Client: The target is the endoribonuclease YbeY from Aquisalinus, and the sequence I have may be only one domain of it.
Target sequence: MPDVTPPPEPDHHLVHDVIIEHEAWGDIEPVVASCFKAVMAHDPETFCKGTVALLFTSDEAVQRLNREFLGKDKPTNVLSFPTDEDVMDHDGPIHIGDIALAYETCYREAVDKRVALKDHAAHLIFHGVLHLFGYDHEDDDEALVMEKMETDLLADMGIDDPYAD
Starting binder, a 76-residue minibinder: MSLKERLLEFKIRAIRDYLLMVFREERSSREDVLERVMRKFRGFLDEDEREETRRELRDFLDRYSDEELRRARRRR

Predicted structure:
């Protein structure tokens, strides 16, 4: 069987859809755009072809999502909701998944770490995106791979290593 | 598009994925699953959102057979 080279398709882009439900987040979309540019540059074969929606909201909203959809009634800073793509219509746009960020927890963490909220948000955005693409941190080896990727992506944005002392 | 409409699109995607999970694991009819899911998320949606969510989920289900809905695998 001859090896048929697929055409190069420059329209293999990750598209981001930013939804700001909690106004305290402010104008966060430029941060999201920079994050998505960084992931696509880092590994364009992996981070391509579809849409990710990001909901910038409150602790209350994220806790409700966690409870209703994941069965966990606890606060968290970021949630990821991967889409079941096998049923989706191949003729339409591909939706990769959804990410929700909790303002009050993210703000408190940024204050505690003495970093800008937008820098902390960028870290959590990368964390959520990596989860949508199947990265995990269940064991120490997976955690090191994921943390290394997050650190590299943040460095591309000029943001200091969040795992350093 | 208004903020409320964009939030509803987010919610509908999450609810649809939940519906597929239930439909695949429980072997219930599509009608029973739809009603169970709408009941579960009643408090998550206001009245107008419930009407639109039910319509969107039914339109989704109508595009596919039971076999098609059950064949899909989770993204990983």
């Amino acid at each position: 069987m001859p090896d048929v080279t697929p055409p190069p398709e420059p329209d293999h882009h990750l598209v981001h859809d930013v939804i700001i439900e909690h106004e305290a987040w402010g104008d966060i979309e430029p941060v999201v755009a920079s994050c998505f540019k960084a992931v696509m540059a880092h590994d364009p074969e992996t981070f391509c072809k579809g849409t990710v929606a990001l909901l910038f909201t409150s602790d209350e909203a994220v806790q409700r999502l966690n409870r209703e959809f994941l069965g966990k009634d606890k606060p968290t800073n970021v949630l990821s909701f991967p889409t079941d793509e096998d049923v989706m219509d191949h003729d339409g746009p591909i939706h990769i998944g959804d990410i929700a960020l909790a303002y009050e927890t993210c703000y408190r963490e940024a204050v505690d770490k003495r970093v800008a909220l937008k820098d902390h948000a960028a870290h959590l955005i990368f964390h959520g995106v990596l989860h949508l693409f199947g990265y995990d941190h269940e064991d120490d080896d997976e955690a090191l791979v994921m943390e290394k990727m997050e650190t590299d992506l943040l460095a591309d944005m000029g943001i200091d290593d969040p795992y350093a002392d | 598009m208004s903020l409320k409409e964009r939030l509803l699109e987010f919610k509908i995607r999450a609810i649809r994925d939940y519906l597929l999970m239930v439909f695949r694991e429980e072997r219930s009819s599509r009608e029973d699953v739809l009603e169970r899911v709408m009941r579960k998320f009643r408090g998550f949606l206001d009245e107008d959102e419930r009407e639109e969510t039910r319509r969107e989920l039914r339109d989704f289900l109508d595009r596919y057979s039971d076999e098609e809905l059950r064949r899909a695998r989770r993204r990983r």

Consultant: Structures and outcomes here are both computed: a model predicts each change in binding, and nobody has observed any of them.

Client: Round one is R13V. The binder's R13, on helix 1, forms a salt bridge with the target's D98 and both packs against and hydrogen-bonds H95. After R13V, how well does this binder bind?

Consultant: Probably far less well than before, so the starting design remains the incumbent. The model finds no reliable placement for V13. Valine has neither charge nor hydrogen-bonding groups in its side chain, so it can't replace what arginine offers D98 and H95, which probably explains the large predicted loss.

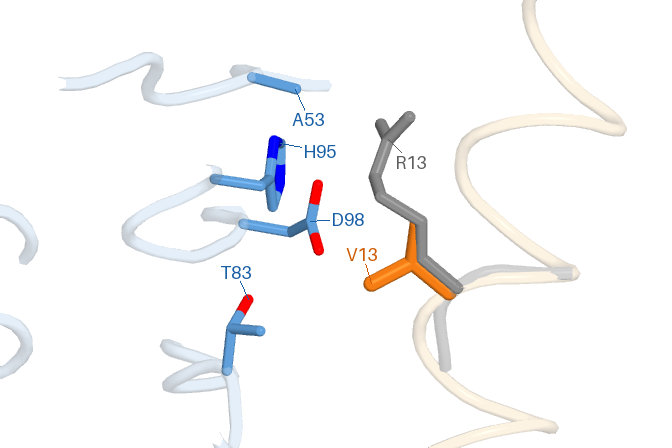
Close-up of R13V, laid onto the earlier design's pose, with the old side chain in gray, the new one in orange and the target's A53, T83, H95 and D98 in blue. The close-ups each come from a single predicted structure, whose polar contacts are dashed; the text counts only contacts that most of the models share.

Client: Next is R74E, in the loop after helix 3. R74 makes only marginal contact with the target's D84 and D86. Can the R74E variant out-bind the incumbent?

Consultant: No, it's predicted to fall far short, and the incumbent stays. Again the variant has no dependable pose. The likely reason is charge: the substitution swaps a positive side chain for a negative one beside two target aspartates. R74 seems to matter more than its few direct contacts suggest.

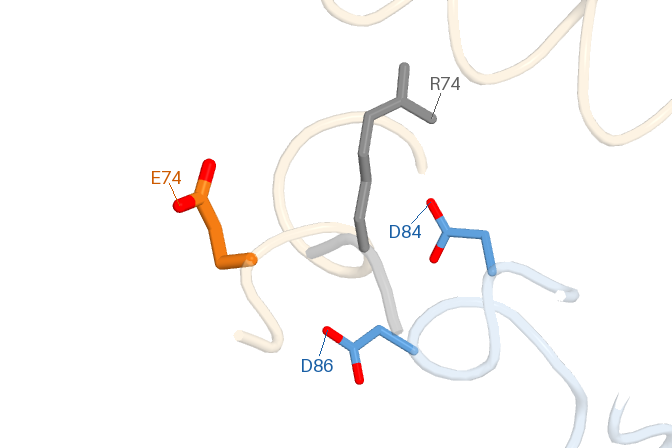
Close-up of R74E, laid onto the earlier design's pose, with the target's D84 and D86.

Client: Two positions back in that loop is A72, which just grazes the target's D86. Is A72F likely to strengthen binding?

Consultant: No, it's probably neutral, and the incumbent is unchanged. F72 does pack against the target's V87, but the binder's Y64 loses its own packing there and R16 loses M88. The new aromatic contact probably just offsets those losses.

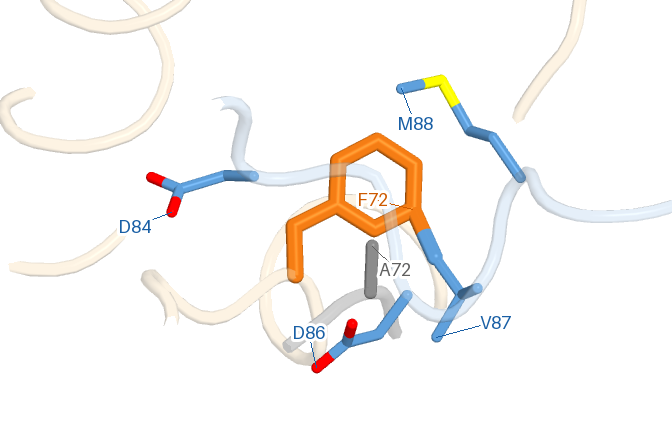
Close-up of A72F with the target's D84, D86, V87 and M88.

Client: Y64, in the loop beyond helix 3, packs on the target's V87, and its side chain hydrogen-bonds to that residue's backbone. Would Y64F hurt how this binder sticks to the target?

Consultant: Yes, it's predicted to hurt badly, so the incumbent holds. F64 still packs on V87, but the hydrogen bond is gone, because phenylalanine lacks tyrosine's hydroxyl. That lost polar contact is the likeliest cause. R16 also loses M88, while R75 gains packing on P82.

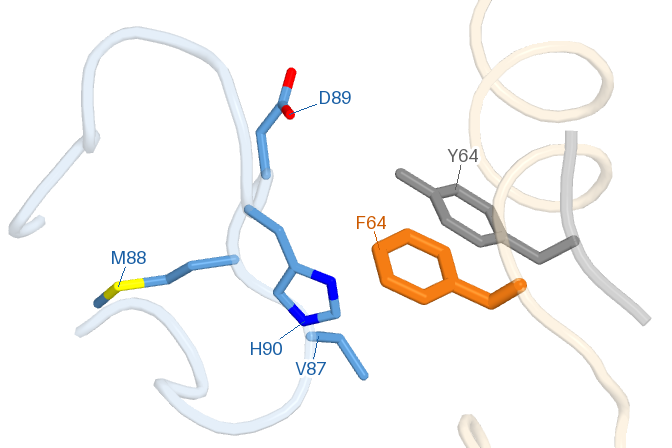
Close-up of Y64F with the target's V87, M88, D89 and H90.

Client: Now a pair on helix 1, R6L/R13Y. R6 forms a salt bridge with the target's D17, hydrogen-bonds to the backbone of V18 and packs on I19. R13 has the D98 and H95 contacts we've covered. After R6L/R13Y, how well does this binder bind?

Consultant: Probably far less well than before, and the incumbent stays. Neither new side chain is placed with confidence. The pair removes two positive charges that face target aspartates, a plausible reason for the loss, but this round can't divide the blame between them.

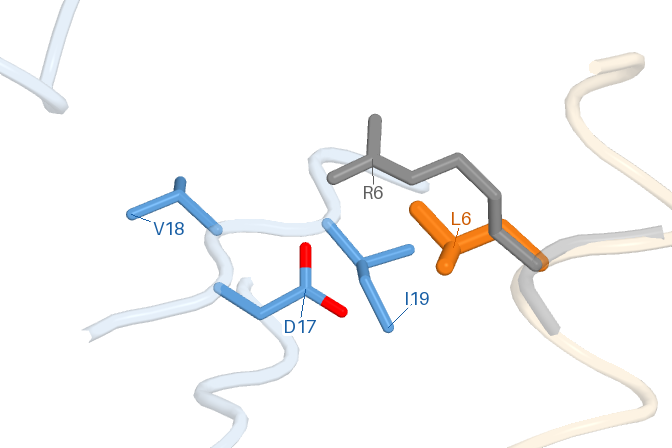
Close-up of R6L, laid onto the earlier design's pose, with the target's D17, V18 and I19.

Client: On helix 2, K40 forms a salt bridge with the target's E68 and also hydrogen-bonds to its backbone. Can the K40E variant out-bind the incumbent?

Consultant: No, the prediction puts it far behind, and the incumbent is kept. E40 holds no lasting contact with the target. Glutamate facing glutamate should repel, so an attraction has probably become a clash of like charges.

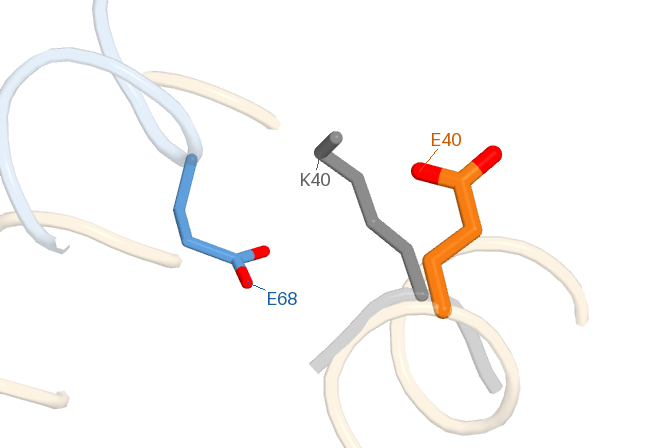
Close-up of K40E with the target's E68.

Client: Near the start of helix 1, L3 lightly touches the target's I19 and I20. Is L3R likely to strengthen binding?

Consultant: No, probably neutral, so the incumbent doesn't change. R3 gains a hydrogen bond to the backbone of I20, but F10 loses packing on the target's L65 and R16 loses M88. The polar gain and the lost packing may roughly cancel.

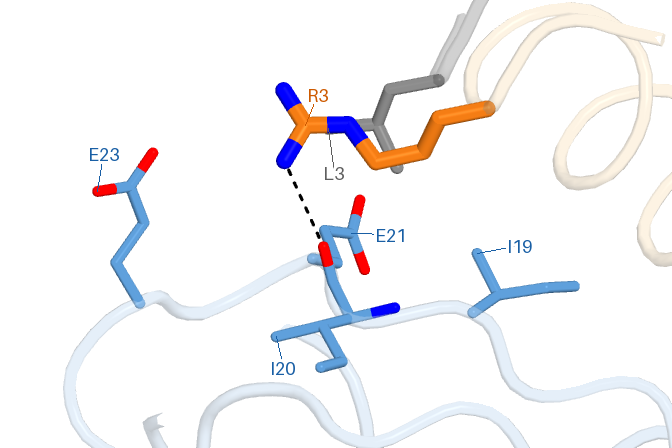
Close-up of L3R with the target's I19, I20, E21 and E23.

Client: Back to K40, with its salt bridge and backbone hydrogen bond to the target's E68. Would K40H hurt how this binder sticks to the target?

Consultant: No, it should actually help: binding is predicted to improve, and K40H becomes the incumbent. H40 keeps the hydrogen bond to E68's backbone but not the salt bridge. The binder's F44 now packs on E68 as well, while F10 loses L65. These contacts don't fully explain the gain, though they suggest the hydrogen bond matters more here than a full positive charge.

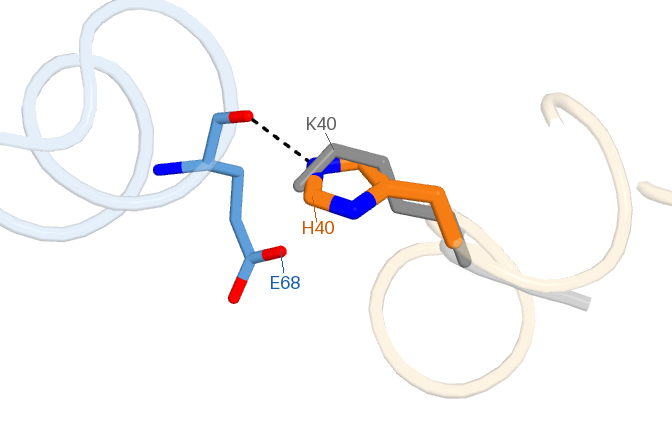
Close-up of K40H with the target's E68.

Client: R6 still has its salt bridge to the target's D17, its hydrogen bond to V18's backbone and its packing on I19. After R6K, how well does this binder bind?

Consultant: Probably less well than before, so the K40H design stays the incumbent. K6 keeps the salt bridge and the I19 packing but loses the hydrogen bond to V18. Lysine has fewer hydrogen-bonding groups than arginine, so it may be unable to serve both partners.

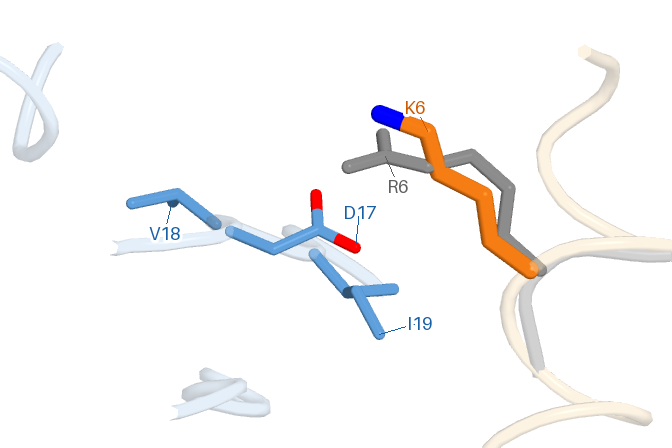
Close-up of R6K with the target's D17, V18 and I19.

Client: Another pair: D17E/R42H. The binder's own D17, on helix 1, barely reaches the target's P82, T83 and D84. R42, on helix 2, has no steady target contact. Can the D17E/R42H variant out-bind the incumbent?

Consultant: Yes, it's predicted to, and it takes over as the incumbent. E17 packs on the target's T83 and D84 and hydrogen-bonds to D84's backbone, while H42 still touches nothing steadily. Glutamate's longer side chain probably explains the new contacts, but the two substitutions come together, so the gain can't be credited to either alone.

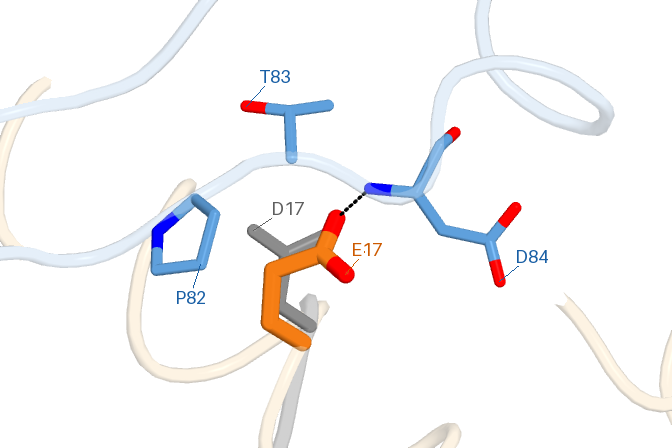
Close-up of D17E with the target's P82, T83 and D84.

Client: F41, on helix 2, packs on the target's E68 and F69. Is F41K likely to strengthen binding?

Consultant: No, it probably weakens it a great deal, and the incumbent stays. K41 still packs on F69 but not on E68, and neighbouring H40 loses its hydrogen bond to E68. Giving up a large aromatic side chain next to F69 is the probable cost, and lysine's charge gains no salt bridge with E68 in return.

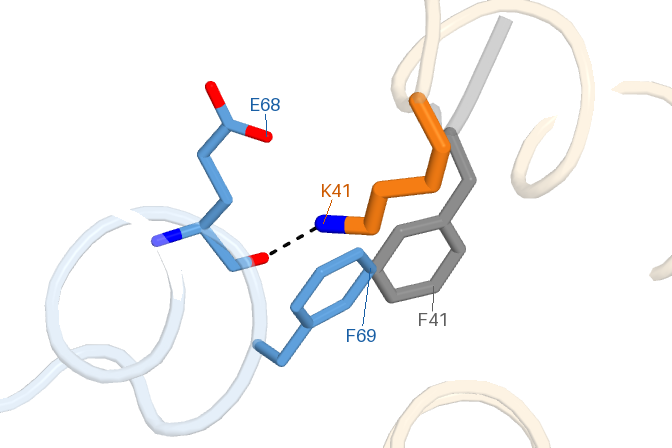
Close-up of F41K with the target's E68 and F69.

Client: In the incumbent, Y64 packs on the target's V87 and H90 and hydrogen-bonds to V87's backbone and to D91. Would Y64H hurt how this binder sticks to the target?

Consultant: No, there's likely no real effect, and the incumbent is retained. H64 loses H90 and D91 but keeps both the packing and the hydrogen bond at V87. With the Y64F result, this suggests that position 64 needs a ring that can also hydrogen-bond.

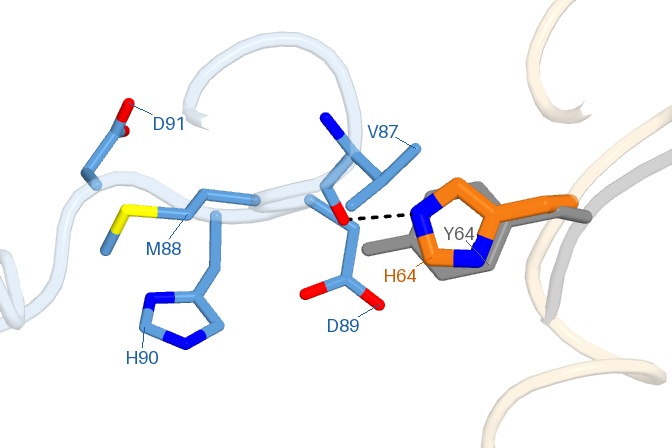
Close-up of Y64H with the target's V87, M88, D89, H90 and D91.

Client: A14, on helix 1, packs on the target's F69 and F81. After A14L, how well does this binder bind?

Consultant: Probably better than before, so A14L joins the incumbent. L14 keeps F69 and F81 and adds D98. Nearby, F10 gains A53 but loses F81 and I99, F60 gains M88, and G43 loses a backbone hydrogen bond to the target's R64. The likely benefit is a larger greasy side chain against two target phenylalanines.

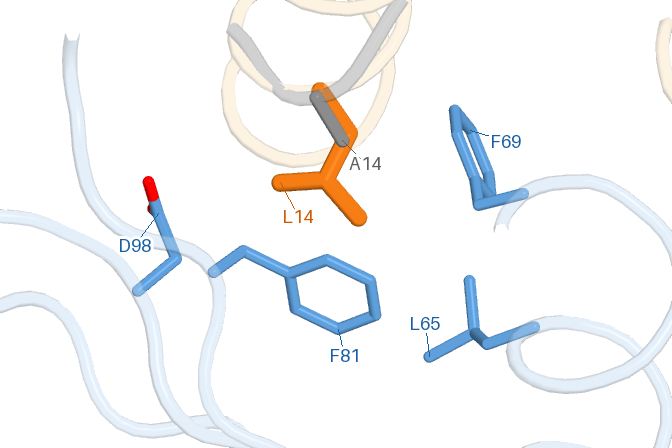
Close-up of A14L with the target's L65, F69, F81 and D98.

Client: F60, on helix 3, packs on the target's V87 and M88. Can the F60L variant out-bind the incumbent?

Consultant: No, it's predicted to tie, so the incumbent stands. L60 only grazes V87 and no longer packs on M88. The contacts don't show why that loss costs so little. Leucine is still hydrophobic, which may help.

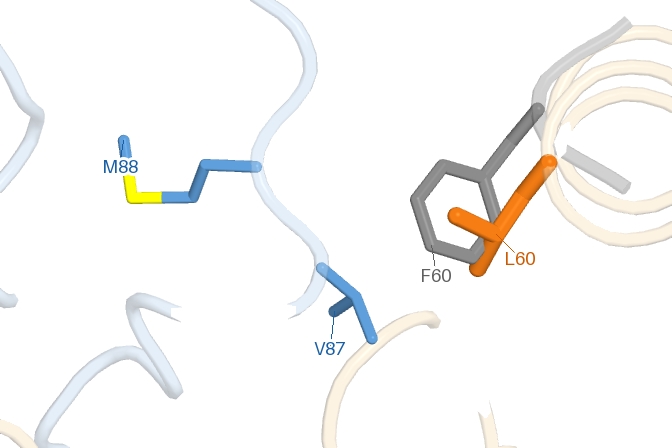
Close-up of F60L with the target's V87 and M88.

Client: The binder's E17 now packs on the target's T83 and D84 and hydrogen-bonds to D84's backbone, though its negative charge sits close to D84's. Is E17N likely to strengthen binding?

Consultant: No, probably neutral, and the incumbent is kept. N17 hydrogen-bonds to the backbones of P82 and D84 and still packs on T83. L20 gains E85, but R24 loses its salt bridge with D84. Removing the like charge may help about as much as that lost salt bridge hurts.

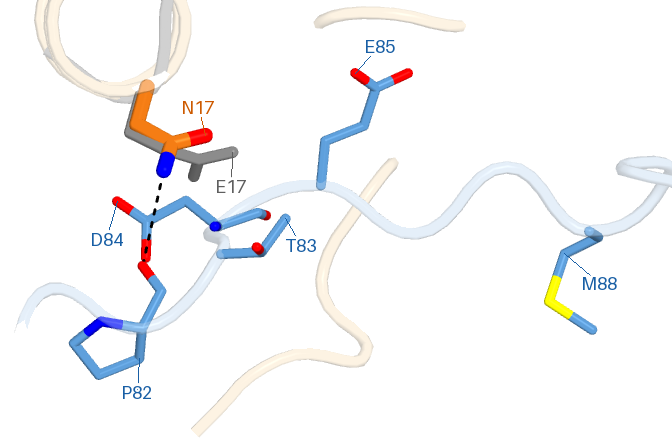
Close-up of E17N with the target's P82, T83, D84, E85 and M88.

Client: So which design finishes on top?

Consultant: The one carrying K40H, D17E/R42H and A14L, which is predicted to bind far better than the starting design.
Final binder: MSLKERLLEFKIRLIREYLLMVFREERSSREDVLERVMRHFHGFLDEDEREETRRELRDFLDRYSDEELRRARRRR

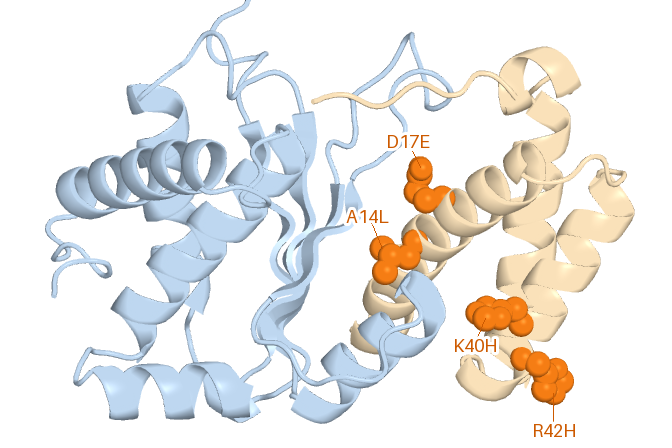
The whole final complex, with the target in pale blue, the binder in pale orange and the side chains that differ from the start as orange spheres.

Client: What does this target want from a binder, then?

Consultant: The predictions favor arginine at 6 and 13 on helix 1, facing the target's D17 and D98. Lysine at 6 is predicted to be weaker, and valine at 13 much weaker. Position 14 favors a bulky hydrophobic such as leucine against F69 and F81, and position 41 an aromatic against F69 rather than lysine. At 40, histidine is favored over lysine, and glutamate is to be avoided beside E68. Position 64 calls for a ring that hydrogen-bonds to V87's backbone: tyrosine and histidine serve equally, phenylalanine doesn't.

Around the target's acidic D84 to D86 stretch, the predictions favor keeping R74 and avoiding glutamate there. Position 17 is subtler: glutamate and asparagine come out level, both hydrogen-bonding to backbone, and how much D17E adds without R42H remains open. Positions 3, 60 and 72 look tolerant of the one substitution tried at each, so they offer freedom more than gain.